# Nanobody mutations against a DivIVA domain-containing protein

The target is a DivIVA domain-containing protein from Streptomycetaceae: MADDFRGFEIARRGYDRAQVDDYLARLSTGTPHGTPPVFDIVRRGYDRTQVDARIAQLLNGGAGR

The starting nanobody, numbered sequentially along its chain, is: EVQLVESGGGLVQAGDSLRLSCTASGRTLSTRNVAWFRQAPGKEREFVSVILGLFNATDYADSVRGRFSISADSAKNTVYLQMNSLKPEDTAVYYCAVDELSPFVLVRSEDGYDHWGQGTQVTVSS

Structure prediction before any mutation:
Amino acid sequence: MADDFRGFEIARRGYDRAQVDDYLARLSTGTPHGTPPVFDIVRRGYDRTQVDARIAQLLNGGAGR
Amino acid sequence: EVQLVESGGGLVQAGDSLRLSCTASGRTLSTRNVAWFRQAPGKEREFVSVILGLFNATDYADSVRGRFSISADSAKNTVYLQMNSLKPEDTAVYYCAVDELSPFVLVRSEDGYDHWGQGTQVTVSS
């Protein structure tokens, strides 16, 4: 799963990259919880729209598979 | 452009309850982070609570957990903050804010919010 994904753009007010990476790694191990994650907003973080779209794919793909 | 209007503030005594309302126009709240922040005199604005209605997911600052409850009424495009067991430390201007970007992530940072209401004063006397 992580190997198929090719990163996020960096934004001025984006999500903390370590928090996103940790969360997505946990999802790839097949232990997702039903609650949304909490990420800090930081300077030069991951683009929020791209991160949310990726989360949607993973949650819906997991649910719809 | 979204417009947010807070209401329900007032002067109460310690131990009382209040319910704040945040009603939006121009944007549906039910699929977005809607948060309450507060700012006491001389202090920085701090996070109080957030709801992400698509998931019915909520979070709270530790100082209010167990006393405050956030909820939404999508038909009225309104978010409520029920504040019970109020303390003088809860005295502040309470602001409603909405996040436009994060439908799948709870956002606690004020920096994640671009649209803010005018604020409503809550004063809790001892």

All structures and mutational effects described here come from computation, and none has been measured in the laboratory.

## CDR3 beside target R13, I41 and R48

D111→W, in the nanobody's CDR3, improves predicted binding. The aspartate makes a backbone hydrogen bond to target R13 and rests against I41, whereas the tryptophan only grazes both. A large ring may suit their nonpolar portions better than a carboxylate does, but such light contacts do not really explain the gain. This design becomes the incumbent, the best so far, on which further mutations are made.

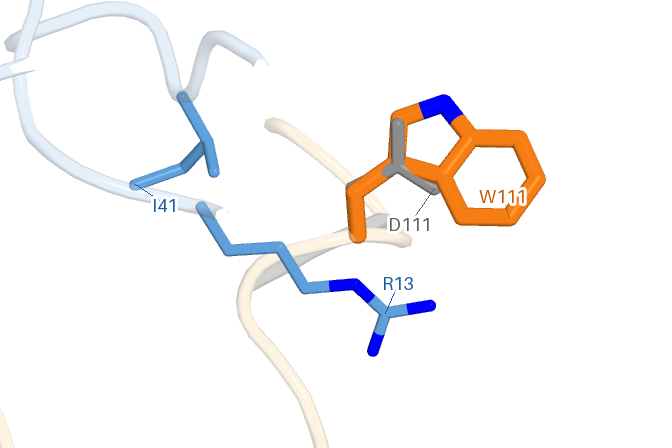
D111→W beside target R13 and I41, with the old side chain gray, the new one orange and target residues blue. The close-ups each come from a single predicted structure, whose polar contacts are dashed; the text goes by what most predictions agree on, which may be fewer bonds.

G112→L, one residue along, is far inferior by the score. The glycine has a backbone hydrogen bond to target R48, and with leucine there is no reliable model of the complex. The loop may need glycine's small size or conformational freedom here, and the incumbent keeps it.

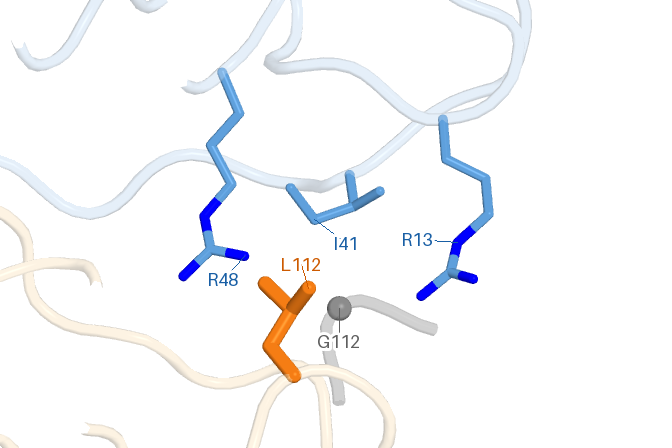
G112→L with target R13, I41 and R48.

L52→Y + D59→T + G112→N is predicted to bind much worse. In the incumbent, CDR2 residue L52 lies against target P36, D59 brushes V38, and G112 bonds to R48. The mutant cannot be placed with confidence and is dropped. Losing the glycine again is a plausible cause, but the two CDR2 mutations could also be responsible.

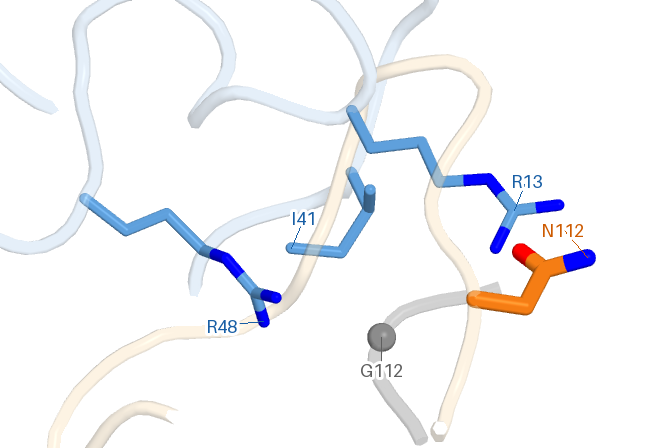
G112→N near target R13, I41 and R48, with the variant laid onto the earlier design's pose.

## The target's P36–I41 loop and D52 helix

With L106→F, predicted binding is reduced. This CDR3 leucine pairs its backbone with target P37 and leans on V38. Phenylalanine keeps both contacts, reaches P36 and adds a backbone bond to F39. Elsewhere, however, nanobody L101 leaves target R48, P103 leaves D52, and F104 loses its backbone bond to D52. The ring seems to gain on the target's loop at the expense of the helix, so L106 stays.

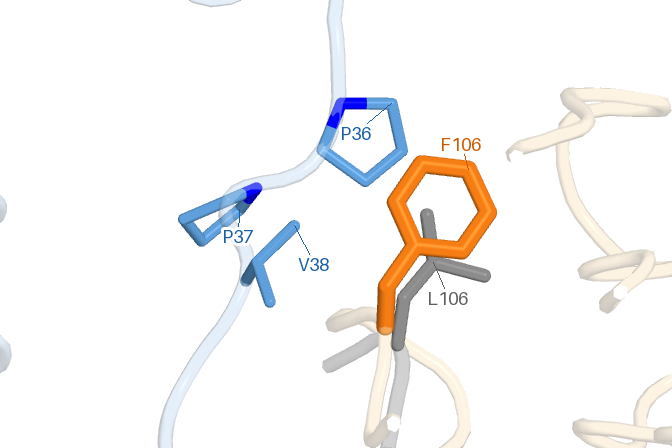
L106→F with target P36, P37 and V38.

S109→Y makes the design far inferior by the score. The small CDR3 serine sits against target I41, and with tyrosine no dependable binding mode emerges. There is probably too little room for an aromatic ring, and the serine is retained.

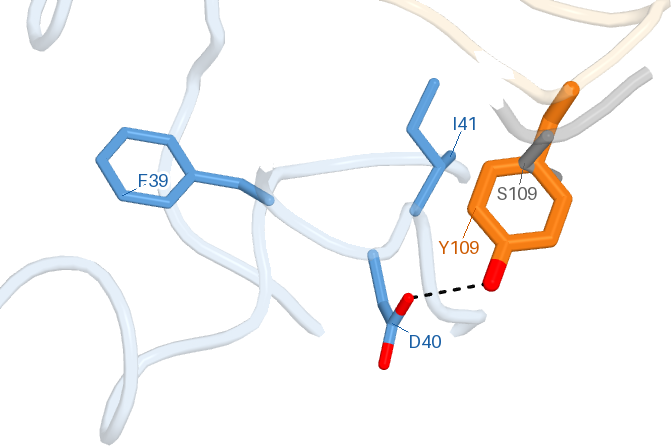
S109→Y with target F39, D40 and I41.

F104→Y + L106→F + G112→P is predicted to bind worse than the incumbent. Nanobody F104 covers D52, I55 and A56 on the target helix. Tyrosine keeps I55 and A56, reaches L59 and hydrogen-bonds to N60, but gives up D52, as does the neighboring nanobody P103. F106 makes the same contacts as it does alone, and P112 touches target R48 without glycine's hydrogen bond.

Weakened contact with D52 is common to both F106 designs, though no single mutation can be blamed here. None of the three is kept.

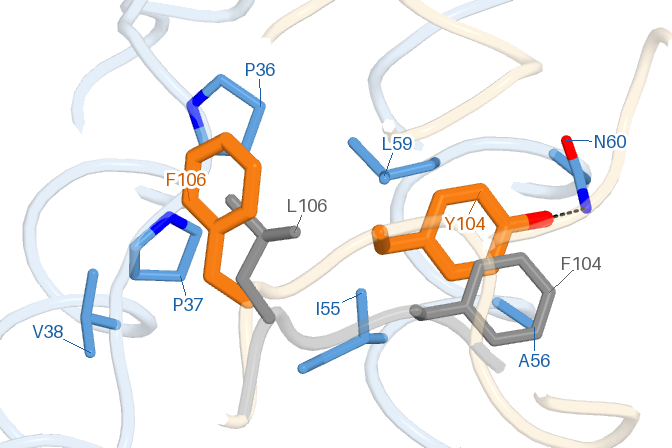
F104→Y + L106→F with target P36–V38, I55, A56, L59 and N60.

For F104→S, predicted binding is sharply reduced. Serine is too short and polar to cover target I55 and A56 as the ring does, and the model no longer settles on a credible complex. That suggests the helix needs a substantial nonpolar partner, which the incumbent retains.

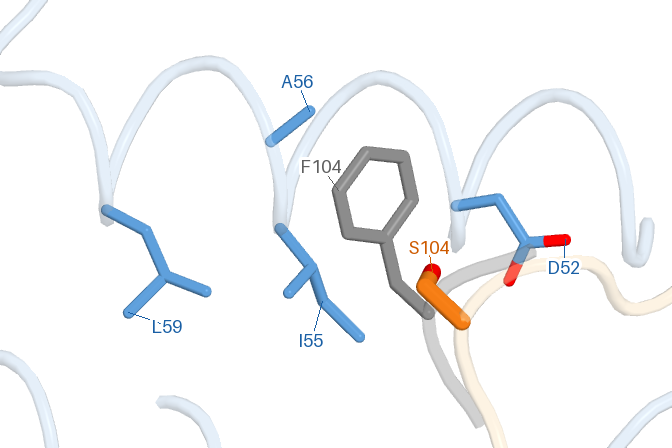
F104→S with target D52, I55, A56 and L59.

P103→R + L106→M + T107's introduction by V107→T, all in CDR3, is superior by the score. Where proline simply rests on target D52, R103 makes a backbone hydrogen bond to it. M106 keeps the leucine's contacts while adding P36 and a backbone bond to F39. T107 stays against I41, as valine does, and also hydrogen-bonds to the F39 backbone.

Nanobody V105 loses its packing on target P37, and R108 its packing on V38. The added hydrogen bonds on both loop and helix may outweigh those losses, although this design cannot apportion the credit. All three mutations enter the incumbent.

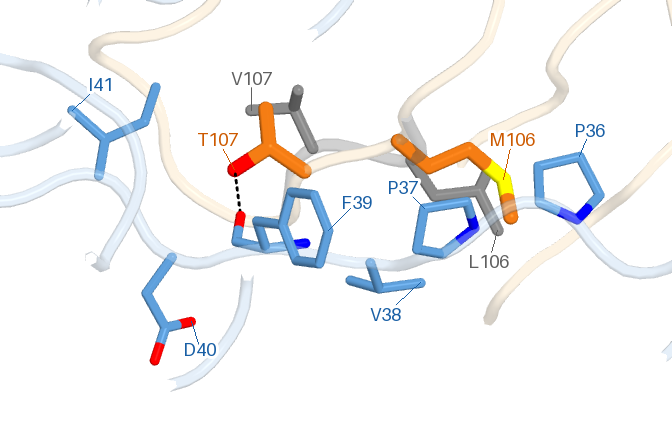
L106→M + V107→T along target P36–I41.

F55→L + T107→Y + S109→L is predicted to bind far worse. It shrinks a CDR2 side chain lying on target P36 and enlarges two CDR3 residues beside I41, removing the threonine that bonds to F39. No trustworthy complex results, and the design is discarded. Crowding near I41 would fit the S109→Y result, but the effects cannot be separated.

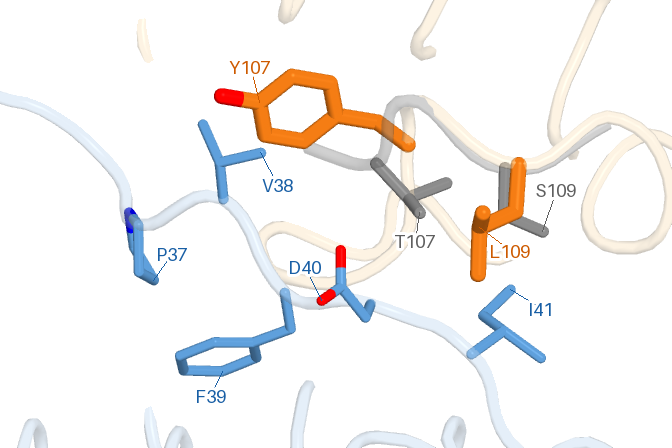
T107→Y + S109→L along target P37–I41, with the variant laid onto the earlier design's pose.

M106→Y also greatly reduces predicted binding. Methionine lies across target P36 and V38 while its backbone pairs with P37 and F39, and tyrosine leaves the placement of the nanobody uncertain. Together with the phenylalanine result, this suggests that a rigid ring fits poorly here. M106 remains.

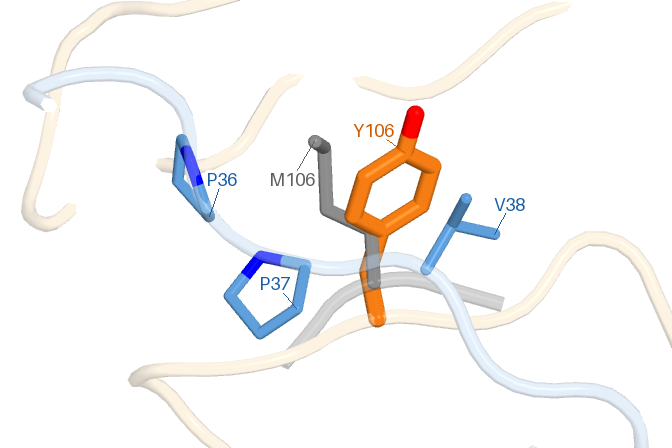
M106→Y with target P36, P37 and V38.

R103→H leaves predicted binding essentially unchanged. Both residues make a backbone hydrogen bond to target D52, so arginine's full positive charge appears dispensable at this stage. The incumbent keeps R103.

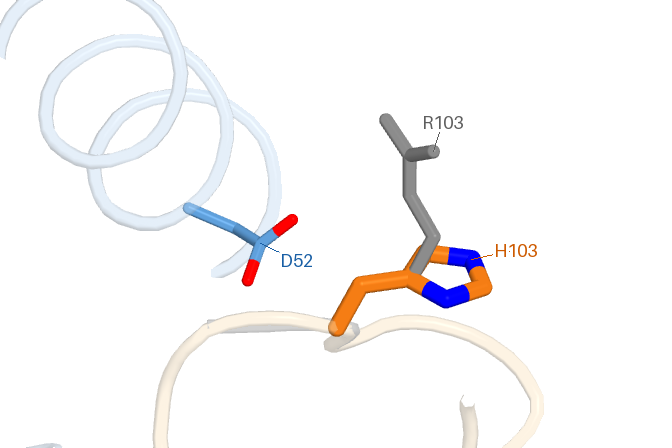
R103→H beside target D52.

M106→L, a return to the starting residue, is far inferior by the score. Leucine preserves the backbone bonds to target P37 and F39 and the packing on V38, but no longer reaches P36. Methionine's flexible, unbranched chain may fit this surface better, though one lost contact hardly explains so large a drop. The comparison does isolate the value of M106 alongside R103 and T107, and it stays.

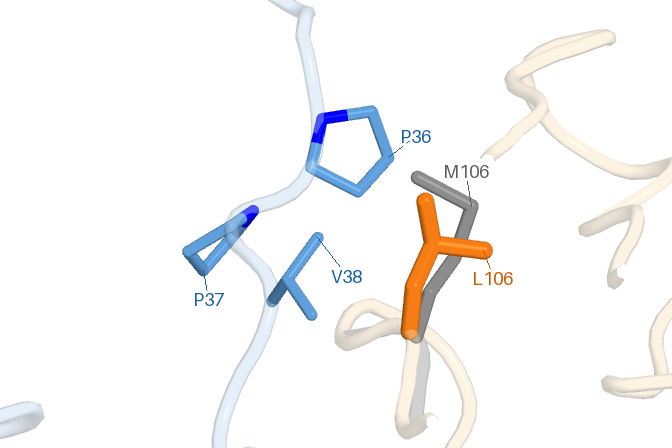
M106→L with target P36, P37 and V38.

## The rim of the interface and the helix face

S102→P, in CDR3, is predicted to bind better. The serine hydrogen-bonds to target Y15, whereas proline makes no lasting contact with the target. Next door, nanobody R103 trades its backbone bond to D52 for packing against D52 and R48, despite the like charge of the latter. Nanobody L101 loses its packing on R48, and F104 its packing on D52.

Proline restricts the backbone, so it may help by shaping the loop, but the contacts alone do not account for the improvement. P102 is carried forward.

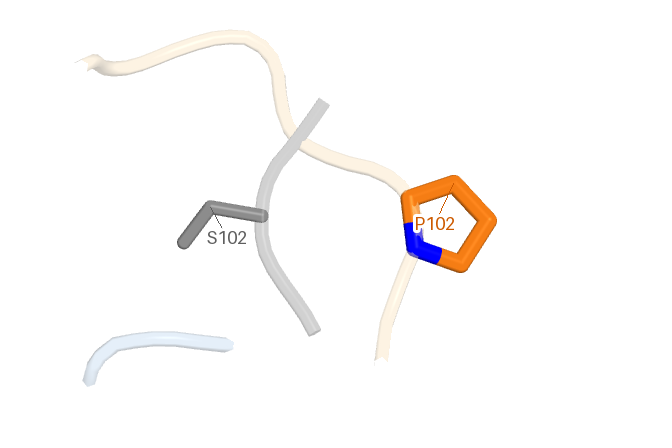
S102→P, with the old binder laid onto the new pose and no target residue close enough to draw.

With L54→R in CDR2, the score is about level with the incumbent's. Neither side chain engages the target consistently, which presumably lets the position tolerate a charge. Nanobody S109 loses a hydrogen bond to the backbone of target I41 without evident cost. The mutation is not adopted.

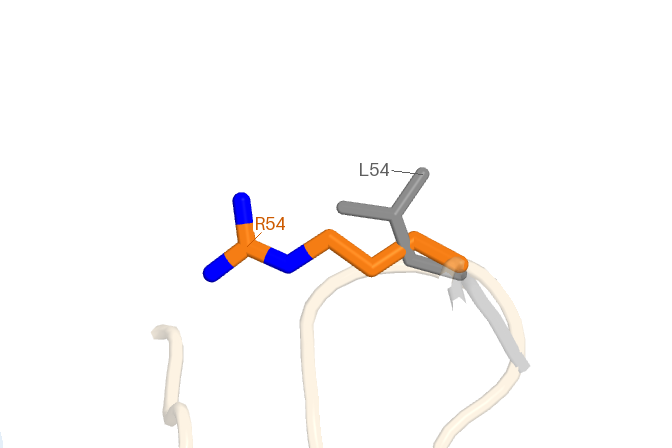
L54→R, with no target residue close enough to draw.

L29→I, in CDR1, makes no appreciable difference to predicted binding. It exchanges similar hydrophobic residues at a position with no persistent target contact, and L29 stays.

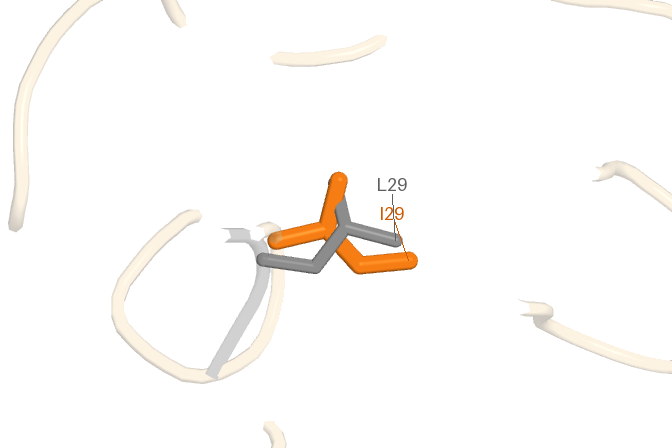
L29→I, with no target residue near enough to be shown.

Predicted binding is likewise unchanged by L101→K. By now this CDR3 position only skims target T49, and lysine does the same. So marginal a contact apparently accepts either chemistry, and the incumbent keeps leucine.

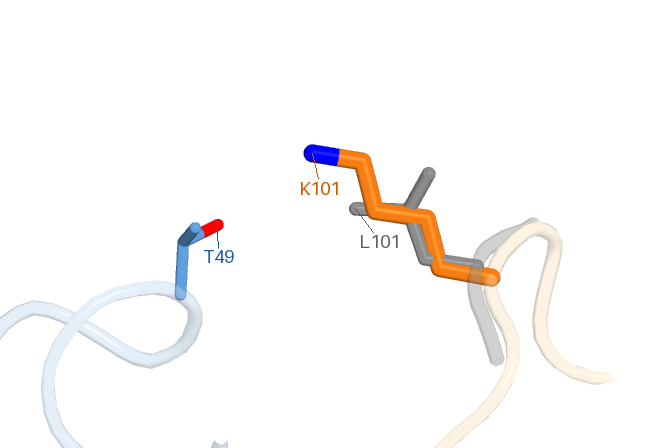
L101→K beside target T49.

F104→I is predicted to bind about as well as the incumbent. Isoleucine keeps the backbone bond to target D52 and packs against D52, I55 and A56, where phenylalanine now covers only A56. Nanobody M106 regains a contact with P36 that has lapsed in the incumbent, while R103 loses its packing on D52 and V105 its backbone bond to that residue. Set beside the serine result, this suggests that hydrophobic bulk matters more than aromaticity. F104 is retained.

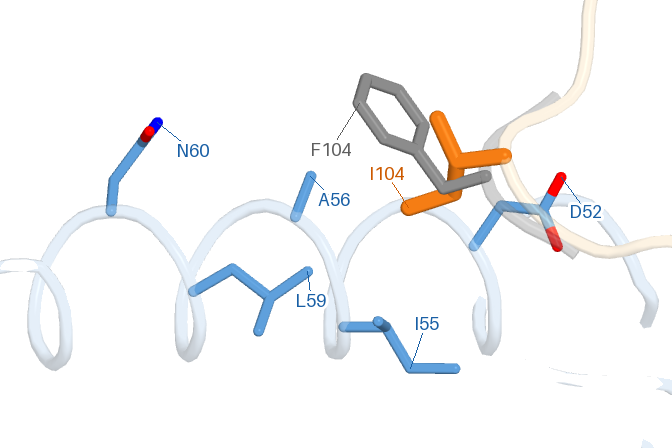
F104→I with target D52, I55, A56, L59 and N60.

## What the target wants from a binder

The best design overall carries S102→P + P103→R + L106→M + V107→T + D111→W. It is far superior to the start by the score, and its predicted interface is moderately confident.

Its sequence is: EVQLVESGGGLVQAGDSLRLSCTASGRTLSTRNVAWFRQAPGKEREFVSVILGLFNATDYADSVRGRFSISADSAKNTVYLQMNSLKPEDTAVYYCAVDELPRFVMTRSEWGYDHWGQGTQVTVSS

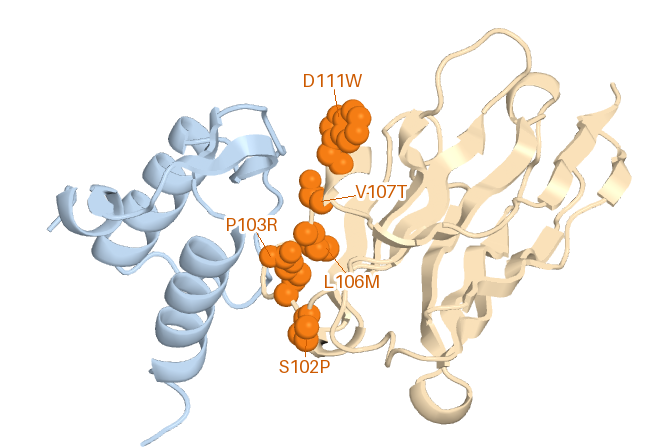
The final complex, with the target pale blue, the nanobody pale orange and side chains that differ from the start as orange spheres.

The predictions favor a CDR3 that holds the target's loop and helix together. Along the loop, the backbone of nanobody M106 pairs with target P37 and F39, while the small hydroxyl residues T107 and S109 bond to the backbone of F39 and I41. Methionine is the preferred side chain tried at 106. Nanobody W111 packs against target R13 and I41, and CDR2 residues L52, F55 and A57 give P36 a nonpolar surface.

On the helix, nanobody D99 forms a salt bridge with target R48, and R103 forms one with D52, although histidine does equally well at 103 before P102 is added. F104 and V105 both make backbone bonds to D52, with V105 also packing against Y15, P37 and F39. The models favor a sizable hydrophobe at 104, either phenylalanine or isoleucine, with proline at 102 and glycine at 112.

They disfavor aromatic rings at 106, bulk at 109, serine at 104, and gains on the target's loop that cost contact with D52. The mutations tried at nanobody positions 29, 54 and 101 matter little to predicted binding.